# Side-chain replacements in a nanobody against an anti-sigma-factor antagonist

The target was the anti-sigma-factor antagonist of *Actinobacillus delphinicola*.

Target sequence: MQPSHPLCWDVITQDGNTHIYLNGELSRNTLMPLWDIYKKVEKEFFPPNPHIVWHFDKIVQLDSAGFALLCDFLHAGEQRGTQQIATCSPQFLTLADLFGLTSWMKGFLPATT

Starting nanobody, numbered sequentially along the chain: QVQLQESGGGLVAAGGSLRLSCAASGNISSFFNMGWYRQAPGKERELVASIFVFGFVLYADSVKGRFTISRDNAKNTVYLAMASLKPEDTAVYYCAAGKFPGVSAFGDSGGPPDYWGQGTQVTVSS

The two are predicted to dock like this:
Amino acid sequence: MQPSHPLCWDVITQDGNTHIYLNGELSRNTLMPLWDIYKKVEKEFFPPNPHIVWHFDKIVQLDSAGFALLCDFLHAGEQRGTQQIATCSPQFLTLADLFGLTSWMKGFLPATT
Amino acid sequence: QVQLQESGGGLVAAGGSLRLSCAASGNISSFFNMGWYRQAPGKERELVASIFVFGFVLYADSVKGRFTISRDNAKNTVYLAMASLKPEDTAVYYCAAGKFPGVSAFGDSGGPPDYWGQGTQVTVSS
């Protein structure tokens, strides 16, 4: 079954930062190509001491499977350098709260002020 | 076909430690997550700890700070190191694996893991 909003992503390097944009549906129905490519692209996204800026605000549909994959991506990035989530959706924040992960993520989320 | 086999359970005094092992017959890198569940008498099975393919880990609040999940991909084995054990940790402990990202990685009611072990008894005496 084809999703109505296919998952797409873009990687842009700017001022020494790696910006990763995710768009569309990130769910059990769409995530496998990203999972397969992430394993290859991780080696290229994460040079020594990278800084990663994640952009999640254009994920229009996010389920717990997609959220779990993002958690594993954030963990992998944490092991290689520094990172932040520049933008995210209410769906992302709702899932983070539901699973008790907001304390872990506050080092990645934008400053509340 | 994947088989999961737990070992390391037993009887231990309160404050003691145990290390559970879960050996898999299949390649564990093909799973999105592996984890440990437990079921005490008269209670529902609950997630204890989960480890994701790149190493993200989750713990139940009741075991956080006392239990550590880890894995060895070369040995196809997942471990649960349990310290500062309490009588309320008494349960049958099950190894479980999920082949796709999903709700089972977080232990909610959205779907069961794809594979289960047979279980190993842990009894903590007061």

All structures and binding effects here were computed, and only experiments could confirm them.

## F56P

In the starting nanobody, the first template, F56 of CDR2 lay against target C71, D72, H75, L101 and W104, its backbone hydrogen-bonded to D72. Swapping in F56P was predicted to leave a far weaker binder. No reliable pose emerged. Proline lacks both the aromatic ring and the backbone NH, and either loss could have mattered.

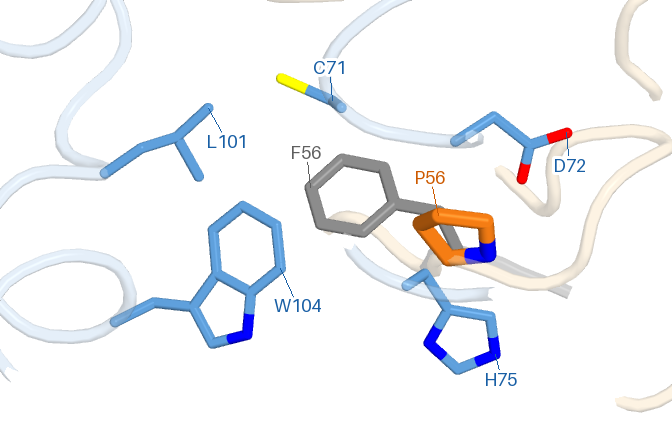
F56P on the template's pose, with the old side chain gray, the new one orange, and target C71, D72, H75, L101 and W104 blue. In every panel, a dashed line is a polar contact in that particular model; the description keeps to bonds found in a majority of the models.

## G55M/P101D/F106Y

The binder's G55 backbone bonded to target H75, while in CDR3, P101 touched target L31 and A65, and F106 touched target F67, A68 and F99. Once G55M/P101D/F106Y was in the sequence, predicted affinity was much lower. The complex could not be modelled confidently, perhaps because polar groups now faced nonpolar surfaces.

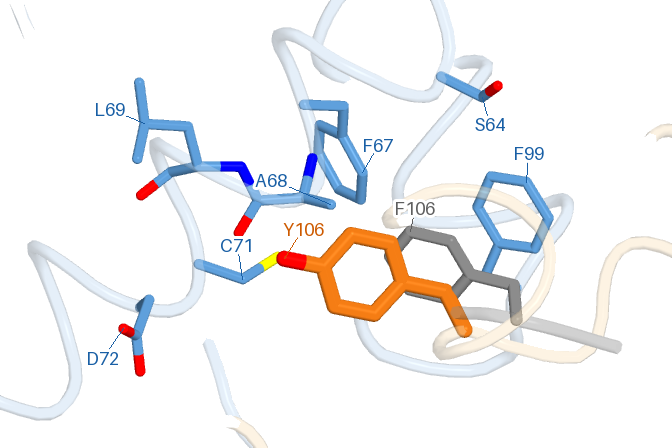
F106Y on the template's pose, near target F67, A68 and F99.

## F54Y/G55H/F56I

Binder F54 rested on target Y38, D72 and A76, and the backbone of residues 54–56 bonded to target D72 and H75. With F54Y/G55H/F56I, the nanobody was expected to bind far more loosely. Its placement became uncertain, and the replacements' effects could not be separated.

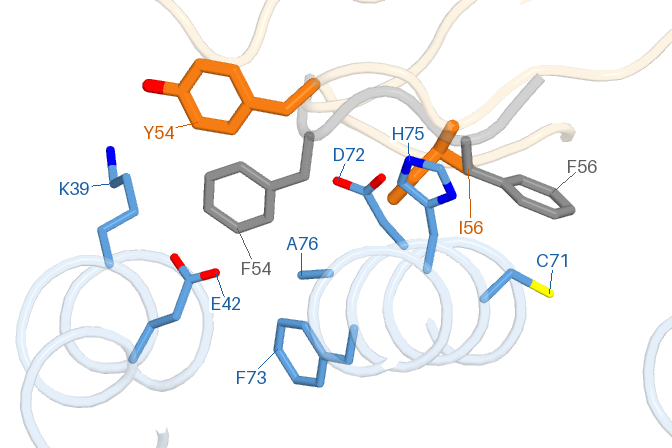
F54Y and F56I on the template's pose, near target D72, F73, H75 and A76.

## F56L/F100L/F106Y

Binder F56 and F106 covered a largely hydrophobic patch including target F67, F99 and L101, while binder F100 touched target M32. Swapping in F56L/F100L/F106Y gave a much weaker predicted binder. No dependable contacts emerged, though disturbed aromatic packing was a plausible cause.

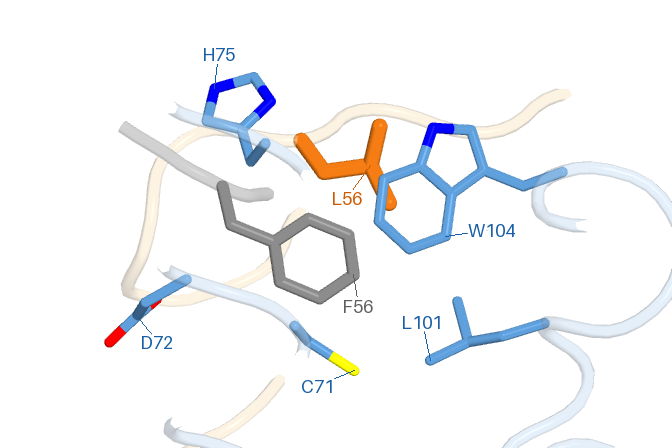
F56L beside target C71, D72, H75, L101 and W104.

## F56L

This design changed only the ring lying against target H75, L101 and W104. Once F56L was in the sequence, computed affinity was far lower. The pose was unresolved, suggesting that a smaller, branched hydrophobe could not substitute for the flat ring. F56L alone could therefore have explained the preceding result.

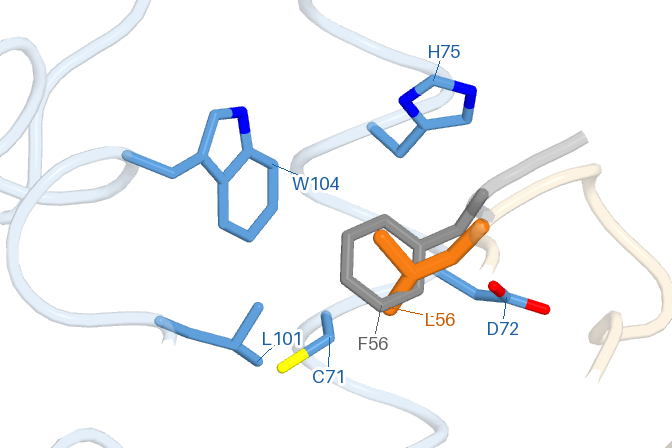
F56L with target C71, D72, H75, L101 and W104.

## F54V

F54V replaced the binder ring that touched target Y38, D72 and A76. The variant was predicted to bind much more loosely. It found no convincing pose, possibly because short, β-branched valine could not reach the same surface.

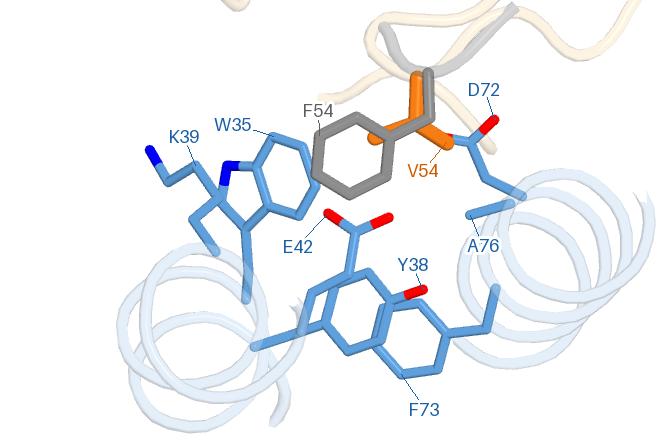
F54V on the template's pose, near target W35, Y38, D72 and A76.

## F52S/F54D/F106K

Binder F52 contacted target A68 and D72, F54 reached target Y38, and F106 met target F67 and F99. Swapping in F52S/F54D/F106K was expected to leave a far weaker binder. No trustworthy complex resulted. Polar and charged groups are costly to bury and probably suited these surfaces poorly.

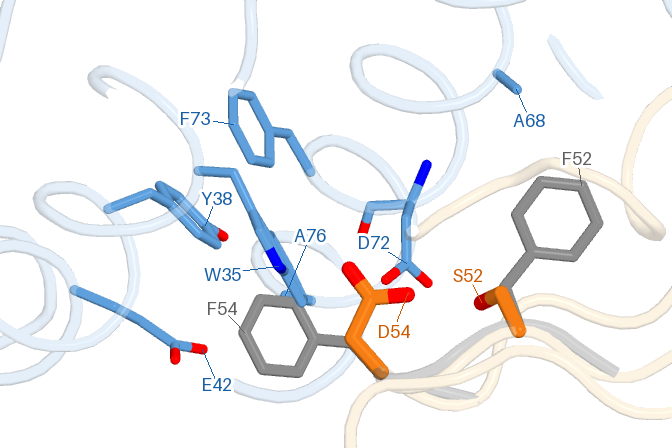
F54D and F52S on the template's pose, near target Y38, A68 and D72.

## S30D/F54L/V103A

Binder S30 and V103 had no consistent partners, whereas F54 touched target Y38, D72 and A76. Once S30D/F54L/V103A was in the sequence, predicted affinity was higher, and this design became the template.

L54 kept that packing and added target W35 and F73. Its backbone still bonded to target D72, though no longer to H75. Leucine may have fitted among the aromatic residues while supplying the reach that valine lacked, but the accompanying replacements could also have contributed.

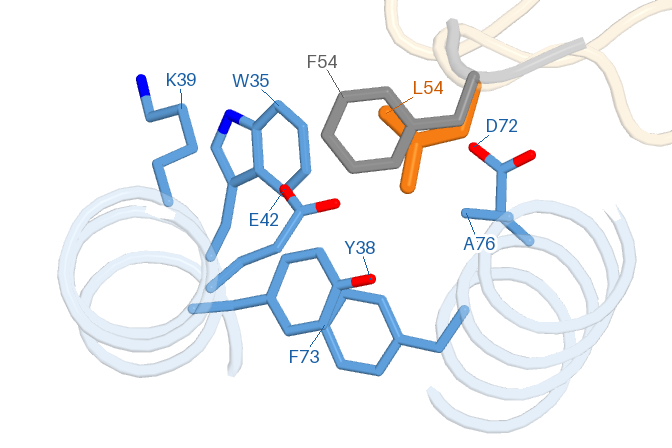
F54L among target W35, Y38, D72, F73 and A76.

## F52Y/G55V/F106L

In the new template, F52 touched target A68 and D72, G55 bonded to target D72 and H75, and F106 contacted target S64, F67, A68 and F99. With F52Y/G55V/F106L, modelled binding was far looser. The pose was uncertain, with crowding at 55 among the possible causes.

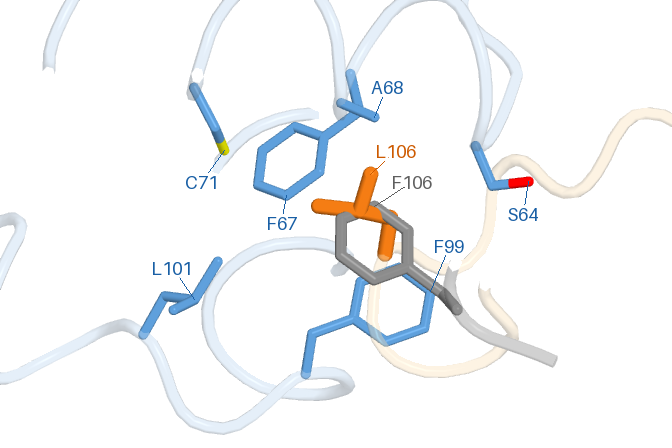
F106L on the template's pose, near target S64, F67, A68 and F99.

## L54Y/L58G/G110K

Binder L54 sat among target W35, Y38 and F73, while L58 only grazed target F99 and L101, and G110 brushed target R28. Swapping in L54Y/L58G/G110K left a much weaker predicted binder. No clear pose survived. Tyrosine's hydroxyl may have fitted poorly, or lysine may have repelled target R28.

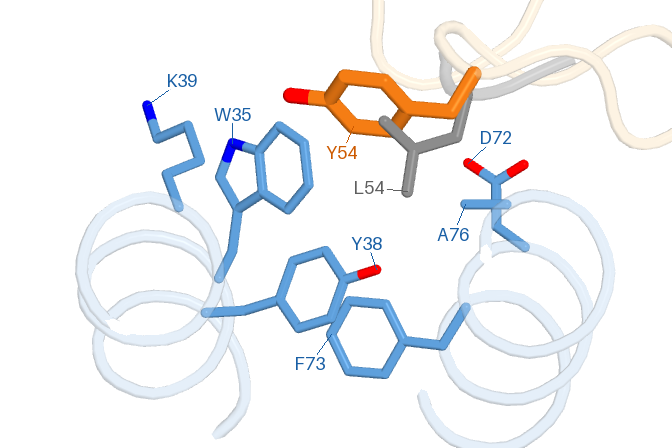
L54Y on the template's pose, near target W35, Y38 and F73.

## V53G/P112G/P113Y

Binder V53 touched target W35 and bonded through its backbone to target D72, while neither proline made lasting contact. Once V53G/P112G/P113Y was in the sequence, computed affinity was higher, and these replacements joined the template.

The pose shifted. G53 kept the hydrogen bond but not the packing, binder F106 gained target L101, and binder F32 lost target A68 and L69. Greater loop freedom may have allowed better seating, although no replacement was tested alone.

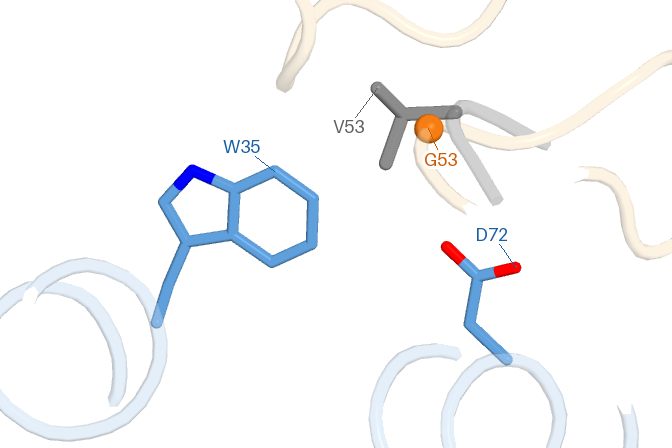
V53G beside target W35 and D72.

## F100Y

Binder F100 now only skimmed target R28. The F100Y variant was predicted to bind about as before, so the template kept phenylalanine. Y100 lay more fully against target R28, but that contact apparently brought little net benefit.

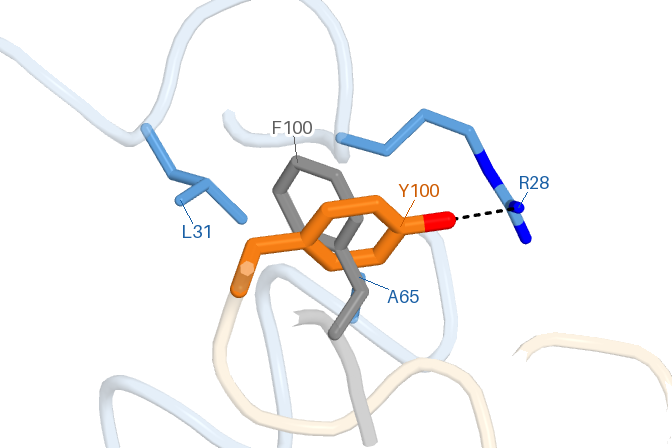
F100Y beside target R28, L31 and A65.

## L54Q

Binder L54 contacted target W35, Y38, D72, F73 and A76. Swapping in L54Q was expected to leave a far weaker binder. No reliable placement was found. Glutamine is close to leucine in size, so its polar amide was the likely problem in this mostly hydrophobic site.

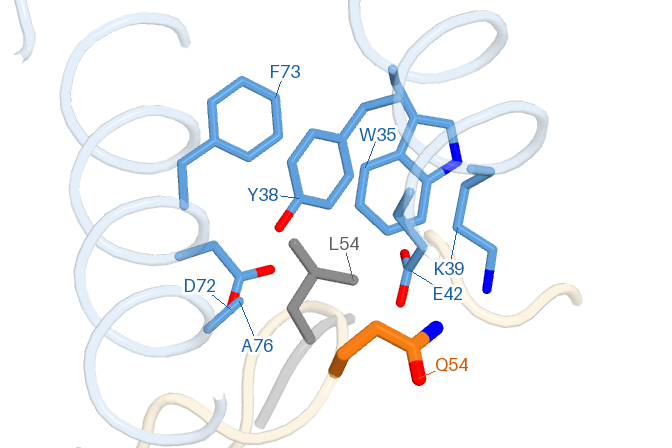
L54Q on the template's pose, near target W35, Y38 and F73.

## F31L/G55V/L58Y

Binder F31, in CDR1, rested on target M32 and W35, G55 bonded to target D72 and H75, and L58 grazed target L101. Once F31L/G55V/L58Y was in the sequence, predicted affinity was much lower. The complex was poorly defined. G55V had appeared in an earlier unfavorable design, which made it a suspect without isolating it.

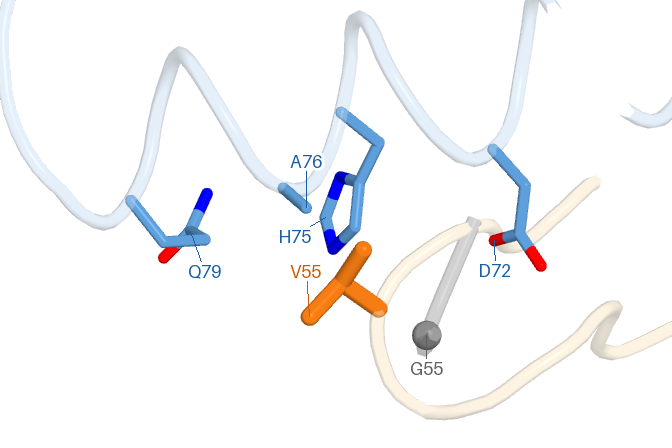
G55V on the template's pose, near target D72, H75, A76 and Q79.

## G55D

G55D changed only the glycine whose backbone bonded to target D72 and H75. With this replacement, the nanobody was modelled as binding far more loosely. It had no settled pose. Aspartate might have repelled target D72, but a need for glycine's small size or backbone freedom would also fit the designs carrying methionine, histidine or valine here.

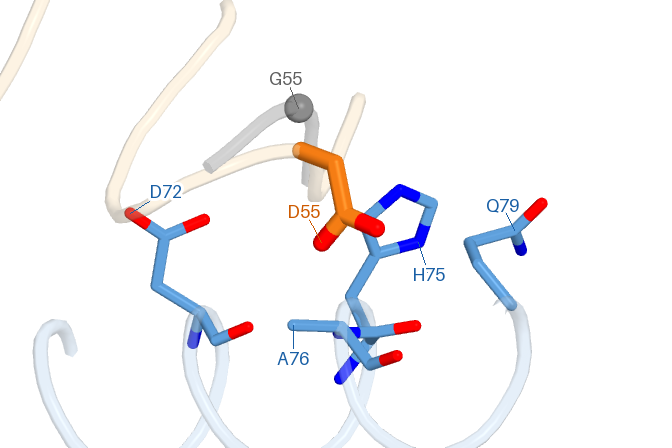
G55D on the template's pose, near target D72, H75, A76 and Q79.

## L54F/F56L/F106A

Binder L54 touched target W35 and F73, F56 met target H75 and W104, and F106 covered target F67, A68, F99 and L101. Swapping in L54F/F56L/F106A gave a far weaker predicted binder. Its contacts could not be assigned confidently. F56L, already damaging alone, might have sufficed, whereas phenylalanine at 54 had been accommodated in the starting design.

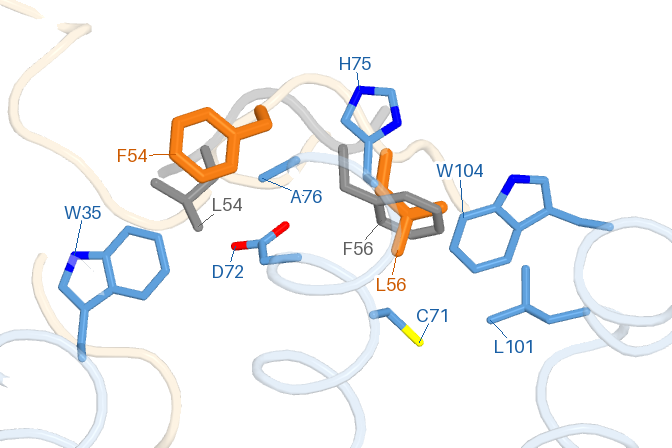
L54F and F56L beside target W35, D72, H75, L101 and W104.

## F52E/L54D/K99R

Binder F52 and L54 both lay against target D72, while K99 had no regular partner. Once F52E/L54D/K99R was in the sequence, computed affinity was much lower. No credible pose remained, plausibly because the carboxylates removed hydrophobic packing and brought negative charge beside target D72.

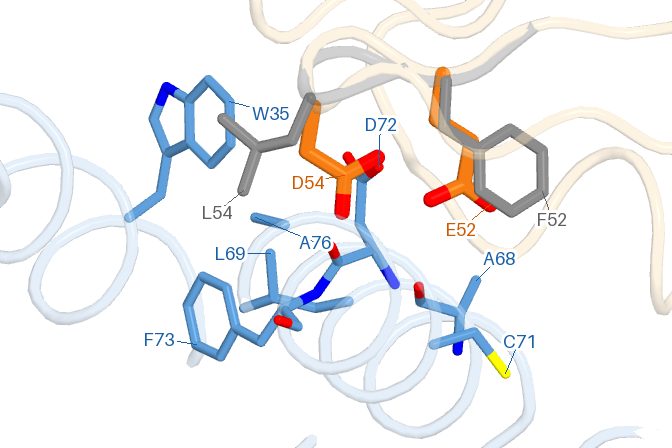
L54D and F52E on the template's pose, near target W35, A68, D72 and F73.

## S104G

Binder S104, in CDR3, made no persistent contact with the target. The S104G variant was predicted to bind more tightly and became the template.

G104 also lacked a steady partner, but binder P101 gained a backbone hydrogen bond to target S64 and packing against target A65. Binder F52 lost target D72, and L54 lost target A76. Glycine probably acted indirectly, letting the loop settle differently.

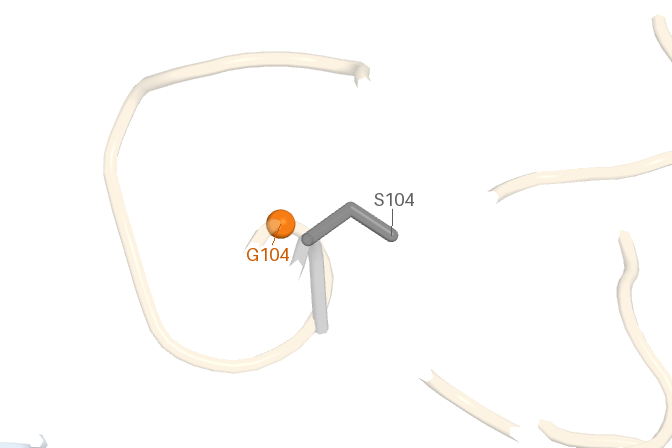
S104G, with no target residue near enough to be drawn.

## The design carrying S30D/V53G/F54L/V103A/S104G/P112G/P113Y

The best design overall had this sequence: QVQLQESGGGLVAAGGSLRLSCAASGNISDFFNMGWYRQAPGKERELVASIFGLGFVLYADSVKGRFTISRDNAKNTVYLAMASLKPEDTAVYYCAAGKFPGAGAFGDSGGGYDYWGQGTQVTVSS

It was predicted to bind far better than the starting nanobody, with moderate confidence in the modelled interface. Here binder D30 formed a salt bridge with target K39, and A103 touched target F99, although neither had made steady contact when introduced.

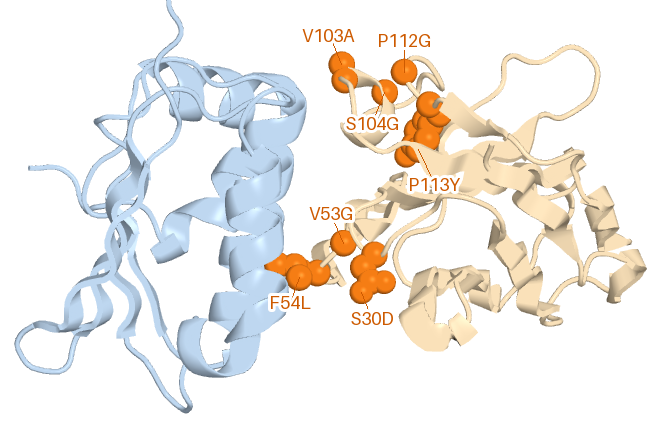
The whole final complex, with the target pale blue, the binder pale orange, and side chains that differ from the start as orange spheres.

## What the target wanted from a binder

The predictions favored a CDR2 whose backbone at 53–56 hydrogen-bonded to target D72, with G55 also engaging target H75. They favored a hydrophobe of sufficient reach at 54, such as leucine against target W35, Y38 and F73, followed by glycine at 55 and phenylalanine at 56 against target C71, H75, L101 and W104.

Around this core, binder F31 covered target L31, M32 and W35, F52 met target A68, and F106 covered target F67, A68, F99 and L101. These rings appeared worth keeping, although none was replaced alone. Position 100 accepted phenylalanine or tyrosine, and glycine at 104 helped without steady contact of its own.

The predictions disfavored valine or glutamine at 54, aspartate at 55, and proline or leucine at 56. Less directly, the combined replacements argued against other side chains at 55 and against charges at 52, 54 or 106.